# Single substitutions in a nanobody designed against a DUF192 domain

The target was a DUF192 domain-containing protein from a Dehalococcoidia bacterium.

Target sequence: MSLKGHAFVLEIAATPAERARGLMHRESLAENAGMLFVFPQESHLNFWMKNTLISLDILYMDSAGVVVDIQTMVPQPGVPDSELRHYPSAAPAQYALEINAGLAESLGFAVGNQAYFR

Starting nanobody, numbered sequentially along the chain: QVQLVETGGGLVQAGGSLRLSCAASGSISSILLMGWFRQAPGKEREFVATIFWSSGSTYYADSVKGRFTISRDNGKNMVYLQMHSLKPEDTAIYYCAAFLPSGAAAGELKTYWGQGTQVTVSS

Backbone model:
Amino acid sequence: MSLKGHAFVLEIAATPAERARGLMHRESLAENAGMLFVFPQESHLNFWMKNTLISLDILYMDSAGVVVDIQTMVPQPGVPDSELRHYPSAAPAQYALEINAGLAESLGFAVGNQAYFR
Amino acid sequence: QVQLVETGGGLVQAGGSLRLSCAASGSISSILLMGWFRQAPGKEREFVATIFWSSGSTYYADSVKGRFTISRDNGKNMVYLQMHSLKPEDTAIYYCAAFLPSGAAAGELKTYWGQGTQVTVSS
Repeated sequence: MSLKGHAFVLEIAATPAERARGLMHRESLAENAGMLFVFPQESHLNFWMKNTLISLDILYMDSAGVVVDIQTMVPQPGVPDSELRHYPSAAPAQYALEINAGLAESLGFAVGNQAYFR
Repeated sequence: QVQLVETGGGLVQAGGSLRLSCAASGSISSILLMGWFRQAPGKEREFVATIFWSSGSTYYADSVKGRFTISRDNGKNMVYLQMHSLKPEDTAIYYCAAFLPSGAAAGELKTYWGQGTQVTVSS
């Protein structure tokens, strides 16, 4: 996948079980690595940081691969599920990209950018 | 368990203004965001605007940006859509929506819809 000419090597989470696990328990992520979450249709999506040890940027993308929302998510160690912060998408999305926190800003990613999935 | 009631629709001339209201009731404590969608005859329901319940941050479809403003009143559990510079293309049924956690991590939100309110913009 590429975005604004920056290439990433992504793990794919396309089943409910893969999406639920996500990047749980990972202690680091290589600078050009990430996870692409793929949903069967466009809808308002929601993510949390359960069992997630590293800070992440999340980029929500519509069915055409256009970025519709960008947020930064932080770990919440020791927080019970009922109290975890939610990070819902600002608009309907079909894809979500998780990468190391700070990359969206440093690489100039913004709402309206077009992703290319190869 | 969430009920949404829209009011404020009607007939307005092109260039005019209209304010839609949506009252939320029921099991509303876990609402993450609310929004407005619209559906013109023969078209699919389309996104108009969203407001994050806790932060008040907003997001707009390109077609309405600069003309429409979404807002909320926490104390009254109300969300509003202020529409200015209305065009015939804005004619549609406008639906209020509320989005709640579905219980799954990395999943689709649970959506509740109002009945809709008709907005008709005449030329």

All structures and binding outcomes described here were computed rather than measured.

## 1. Phe99Trp

Phe99, in the binder's CDR3, rested against target His44. Its substitution by tryptophan was predicted to destabilize the complex severely relative to the starting design, which remained the incumbent. No reliable binding arrangement emerged, perhaps because the larger indole ring lacked room beside the histidine.

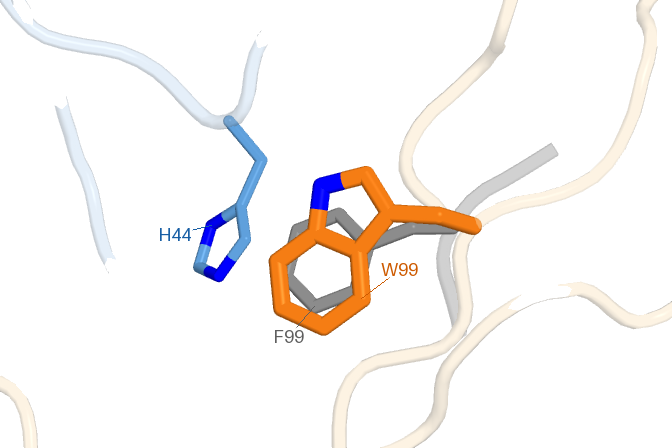
Phe99Trp laid onto the incumbent's pose beside target His44, with the old side chain gray, the new one orange and target residues blue. Only one of the repeated predictions is pictured each time, with dashes for its possible hydrogen bonds; a bond that most other predictions lack is treated as absent in the text.

## 2. Tyr59Trp

Tyr59, in CDR2, lay across target Val68, Ala90, Ala91 and Val111. With tryptophan there, the modelled grip on the target loosened. The new ring reached only Ala90 and Val111, suggesting a poorer fit to this nonpolar patch. In CDR3, a backbone hydrogen bond between Ala106 and target Asn46 gave way to one between Ala105 and target Trp48, while Glu108 gained a hydrogen bond to target Ser43.

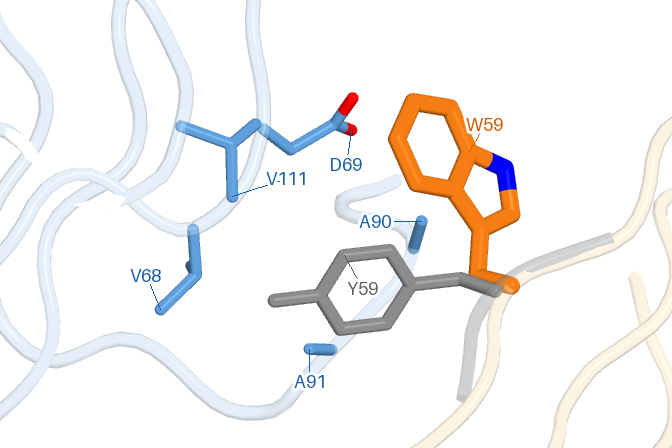
Tyr59Trp with target Val68, Asp69, Ala90, Ala91 and Val111.

## 3. Leu32Ile

Leu32, in CDR1, touched target His86 and Pro88. With isoleucine in its place, the binder was expected to bind less well. Ile32 kept Pro88 but lost His86, and the CDR3 hydrogen bonds changed as in the previous mutant. Isoleucine branches closer to the backbone than leucine, which may have prevented it from spanning both rings.

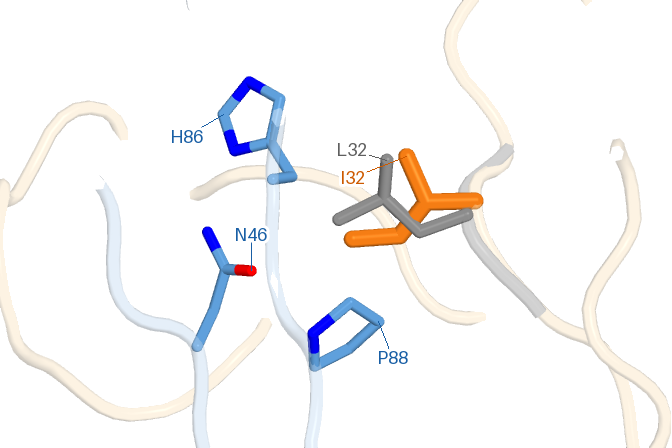
Leu32Ile with target Asn46, His86 and Pro88.

## 4. Pro101His

Pro101, in CDR3, sat against target His86. The histidine mutant was compared with the incumbent, and its predicted binding was judged far worse. It could not be placed on the target with confidence. Proline restricts backbone rotation, so its removal may have relaxed a loop shape needed for binding.

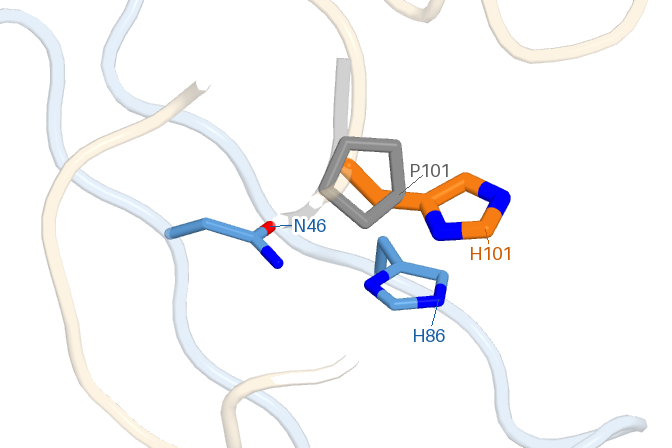
Pro101His with target Asn46 and His86.

## 5. Leu33Gln

Leu33, in CDR1, bridged target His44 and Pro88. The glutamine mutant showed much poorer predicted binding. Gln33 retained Pro88 and formed a hydrogen bond to the backbone of target Ser89, but no longer reached His44. The bond from binder Ala106 to target Asn46 again gave way to one from Ala105 to target Trp48. The added polar contact apparently could not compensate for the lost hydrophobic packing.

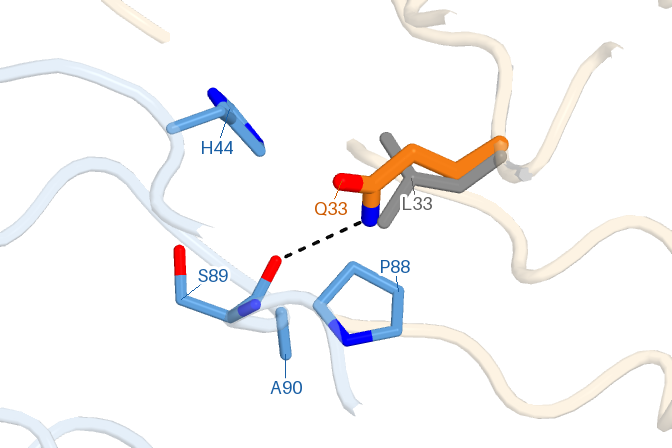
Leu33Gln with target His44, Pro88, Ser89 and Ala90.

## 6. Gly107Ser

Gly107, in CDR3, shared a backbone hydrogen bond with target Asn46. Substituting serine gave a binder predicted to be tighter than the incumbent, and this mutant took its place. Ser107 kept the same bond, while binder Leu109 lost contact with target Leu45. The contacts did not explain the gain, although a small side chain may have steadied the loop, since glycine leaves a backbone unusually flexible.

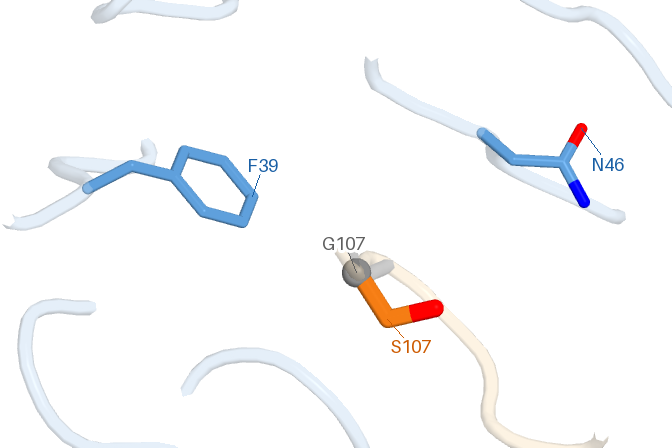
Gly107Ser with target Phe39 and Asn46.

## 7. Ser107Leu

The newly installed Ser107, bonded through its backbone to target Asn46, was changed to leucine. The substitution was predicted to destabilize the complex greatly. Leu107 reached target Arg19 and Phe47 but lost the backbone bond. Its neighbour Ala106 also lost its bond to Asn46, along with its contacts with target Arg19 and Phe37. The bulky side chain seemed to have pushed the loop out of its seat.

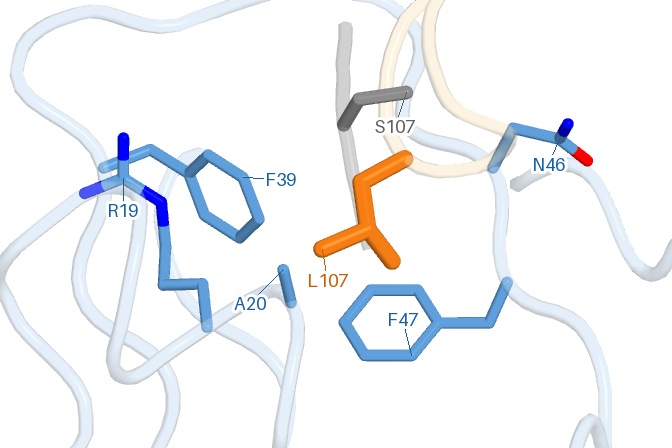
Ser107Leu with target Arg19, Ala20, Phe39, Asn46 and Phe47.

## 8. Phe99Glu

Binder Phe99, still against target His44, was replaced by glutamate. The computed grip loosened sharply, and no dependable pose was found. Glutamate can pair with a protonated histidine, but here the cost of shielding a charge from water may have outweighed any such attraction.

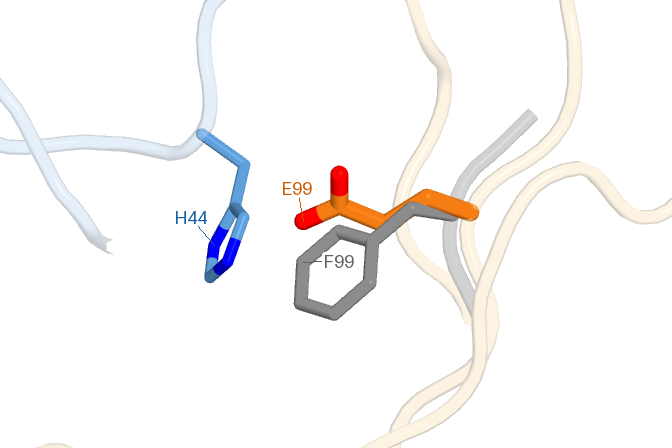
Phe99Glu laid onto the incumbent's pose beside target His44.

## 9. Thr50Val

In the incumbent, CDR2 residue Thr50 touched target His44 and made a hydrogen bond to the backbone of target Ala90. With valine in place, the binder was expected to bind far worse. Val50 lay against Ala90 without the bond or the His44 contact, although binder Leu109 regained target Leu45. Because valine has nearly the shape of threonine, the missing hydroxyl was the likely cause.

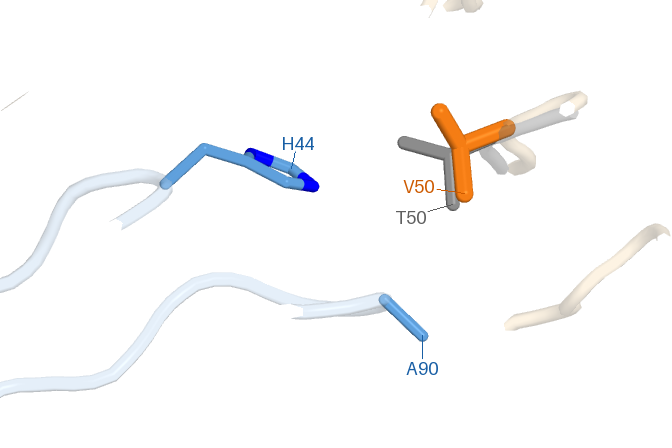
Thr50Val with target His44 and Ala90.

## 10. Phe99Asn

Phe99, the CDR3 partner of target His44, was changed to asparagine. Against the incumbent, the mutant's predicted binding was judged better, and it became the new incumbent, carrying both Ser107 and Asn99. Asn99 still touched His44. Binder Glu108 gained a hydrogen bond to target Ser43, while the binder's framework Phe37 lost contact with His44. Taken with the tryptophan and glutamate results, this suggested that a compact, uncharged side chain suited the space beside the histidine.

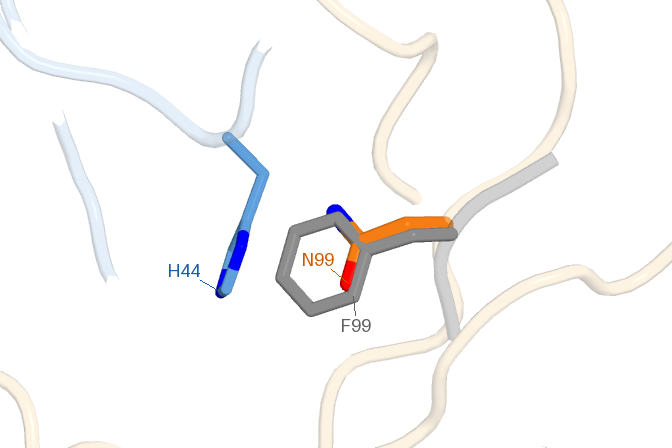
Phe99Asn with target His44.

## 11. Leu33Ser

Binder Leu33, lying between target His44 and Pro88, was shortened to serine. This mutant showed far poorer binding in the prediction. Ser33 made no lasting contact with the target. Binder Phe52 picked up target Ser89, but Ala106 lost its backbone bond to target Asn46. As with glutamine, a polar residue seemed unable to replace leucine's packing between the two rings.

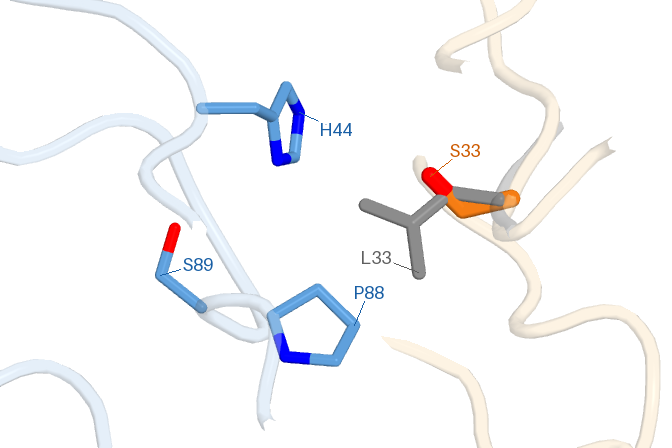
Leu33Ser with target His44, Pro88 and Ser89.

## 12. Leu109Phe

Leu109, in CDR3, touched target His44 and Asn46 and shared a backbone hydrogen bond with His44. Phenylalanine here gave a binder predicted to be much looser than the incumbent. No convincing complex was obtained. The rigid ring may have been too large to fit while the two backbones stayed within bonding distance.

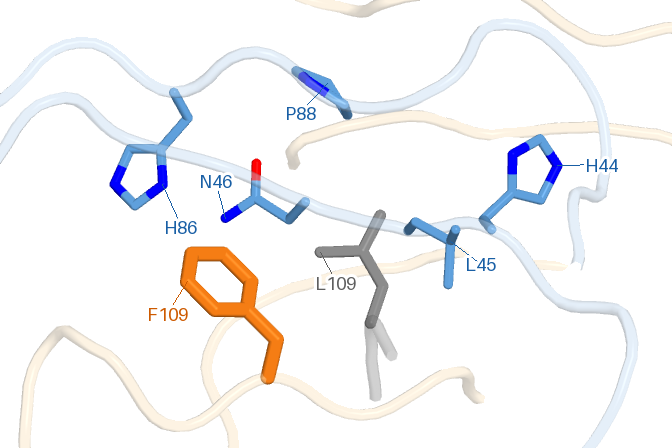
Leu109Phe laid onto the incumbent's pose, with target His44, Leu45, Asn46, His86 and Pro88.

## 13. Leu32Ile

Binder Leu32, still touching target His86 and Pro88, was again changed to isoleucine, now alongside Asn99 and Ser107. The substitution was predicted to destabilize the complex markedly. This time no trustworthy pose remained to explain the larger penalty, but both backgrounds pointed to a preference for leucine's shape.

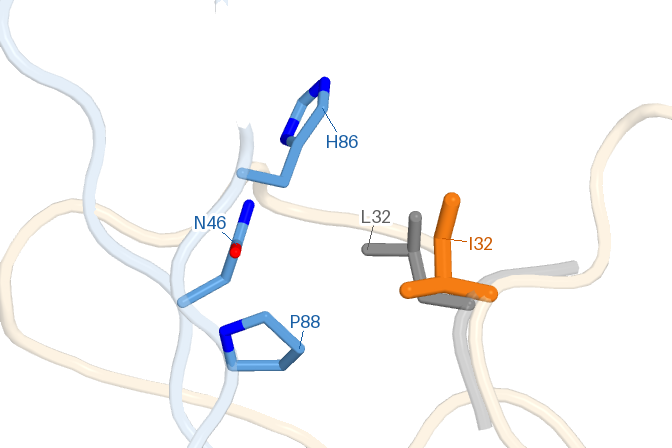
Leu32Ile laid onto the incumbent's pose, with target Asn46, His86 and Pro88.

## 14. Pro101Ile

Binder Pro101, in contact with target His86, was replaced by isoleucine. The modelled grip weakened drastically, and the mutant's placement was uncertain. Since a nonpolar side chain fared poorly, as histidine had, proline's compact ring and backbone restraint probably mattered more than hydrophobicity alone.

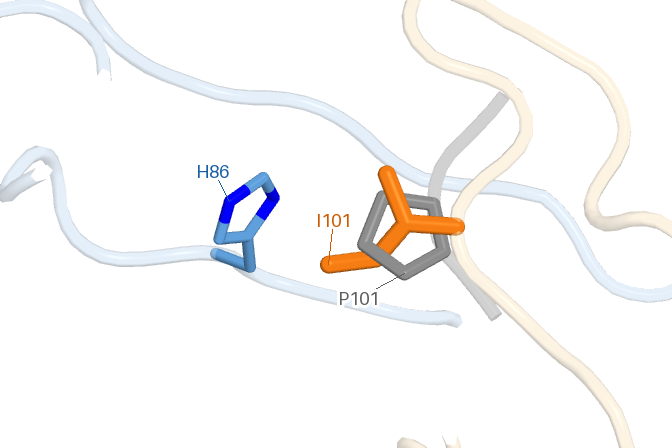
Pro101Ile with target His86.

## 15. Ala106Leu

Ala106, in CDR3, nestled against target Arg19, Phe37 and Phe47, with a backbone hydrogen bond to target Asn46. With leucine there, the binder was expected to bind far less well. The prediction did not settle on a credible pose. A recess that accommodated a methyl group may have had no room for three more carbons.

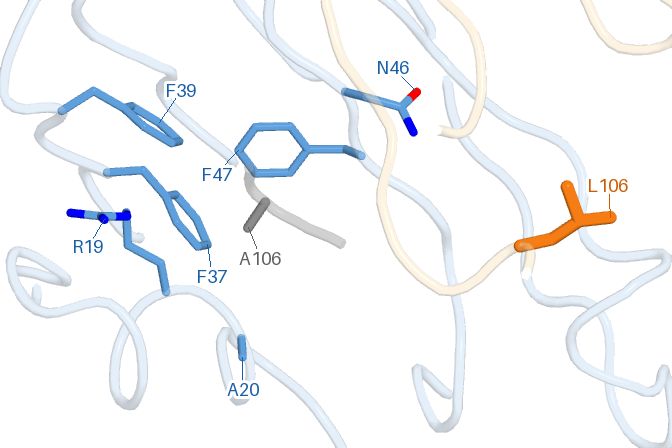
Ala106Leu laid onto the incumbent's pose, with target Arg19, Phe37, Asn46 and Phe47.

## 16. Ser107His

Binder Ser107, whose backbone bonded to target Asn46, was changed to histidine. Predicted binding was judged much worse than the incumbent's. His107 kept the bond and reached target Arg19, Phe39 and Phe47. However, binder Ala105 lost target Trp48, and Ala106 lost target Arg19 and Phe37. Like leucine, histidine appeared to gain contacts by displacing its neighbours, even though the backbone bond survived here.

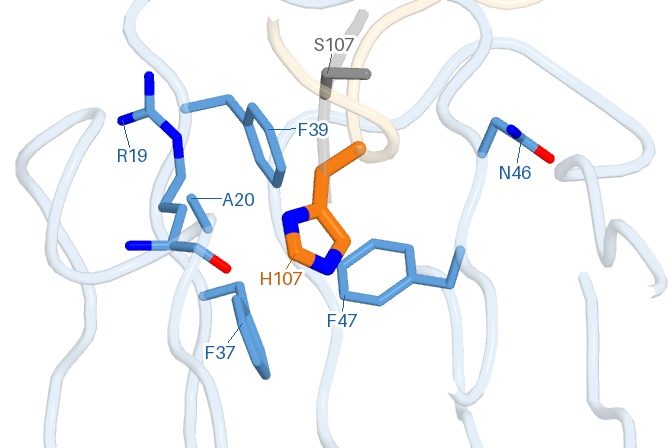
Ser107His with target Arg19, Phe37, Phe39, Asn46 and Phe47.

## 17. Glu108Gln

Glu108, in CDR3, lay against target Ser43 and made hydrogen bonds to both it and target Gln41. The glutamine mutant showed far poorer computed binding and adopted no well-defined pose. Glutamine preserves the length of glutamate but is neutral and exchanges an acceptor oxygen for a donor group, so these partners may have needed the carboxylate.

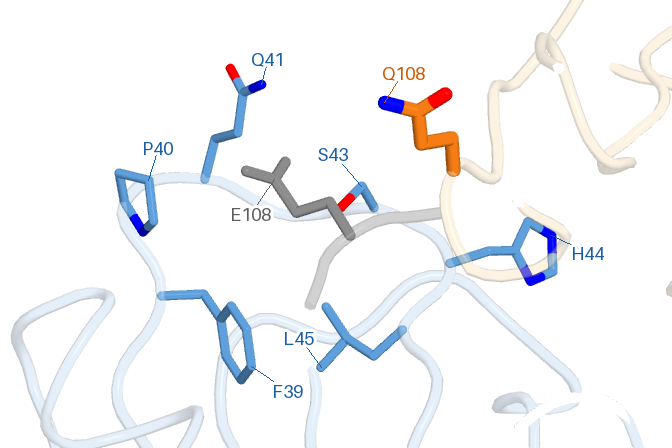
Glu108Gln laid onto the incumbent's pose, with target Gln41, Ser43 and His44.

## What the predictions favored

The best design overall carried Gly107Ser and Phe99Asn. It was predicted to bind far better than the starting nanobody, and its interface was modelled with confidence.

Final sequence: QVQLVETGGGLVQAGGSLRLSCAASGSISSILLMGWFRQAPGKEREFVATIFWSSGSTYYADSVKGRFTISRDNGKNMVYLQMHSLKPEDTAIYYCAANLPSGAAASELKTYWGQGTQVTVSS

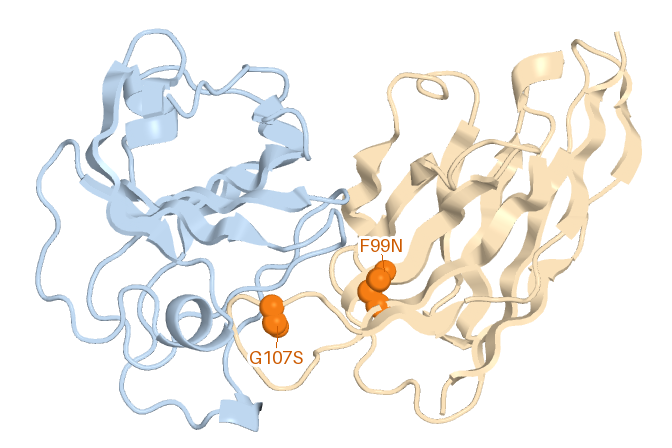
The final complex, with the target pale blue, the binder pale orange and the substituted side chains as orange spheres.

The predictions favored a CDR3 lying closely along target residues 41 to 48, held by backbone hydrogen bonds from Ala106 and Ser107 to Asn46 and from Leu109 to His44. Among the residues tried, this loop did best with alanine at 106, serine at 107, leucine at 109 and proline at 101. It also favored a compact, neutral asparagine at 99 beside target His44, and a carboxylate at 108 facing target Gln41 and Ser43.

The other main contact area was the target stretch from His86 to Pro92. Here the models preferred leucines at binder positions 32 and 33 around Pro88, the Thr50 hydroxyl bonded to the Ala90 backbone, and Tyr59 over Ala90 and Ala91, finally also bonded to the backbone of target Val68. Binder Phe37, Phe47 and Phe52 lined this stretch, and Ala105 met target Trp48, but none was varied.

The predictions argued against added bulk at binder positions 59, 99, 106, 107 and 109, negative charge at 99, polar residues at 33 and replacement of Pro101. Even conservative substitutions at 32, 50 and 108 were disfavored, suggesting that this target rewarded exact shape and hydrogen-bonding chemistry more than larger side chains.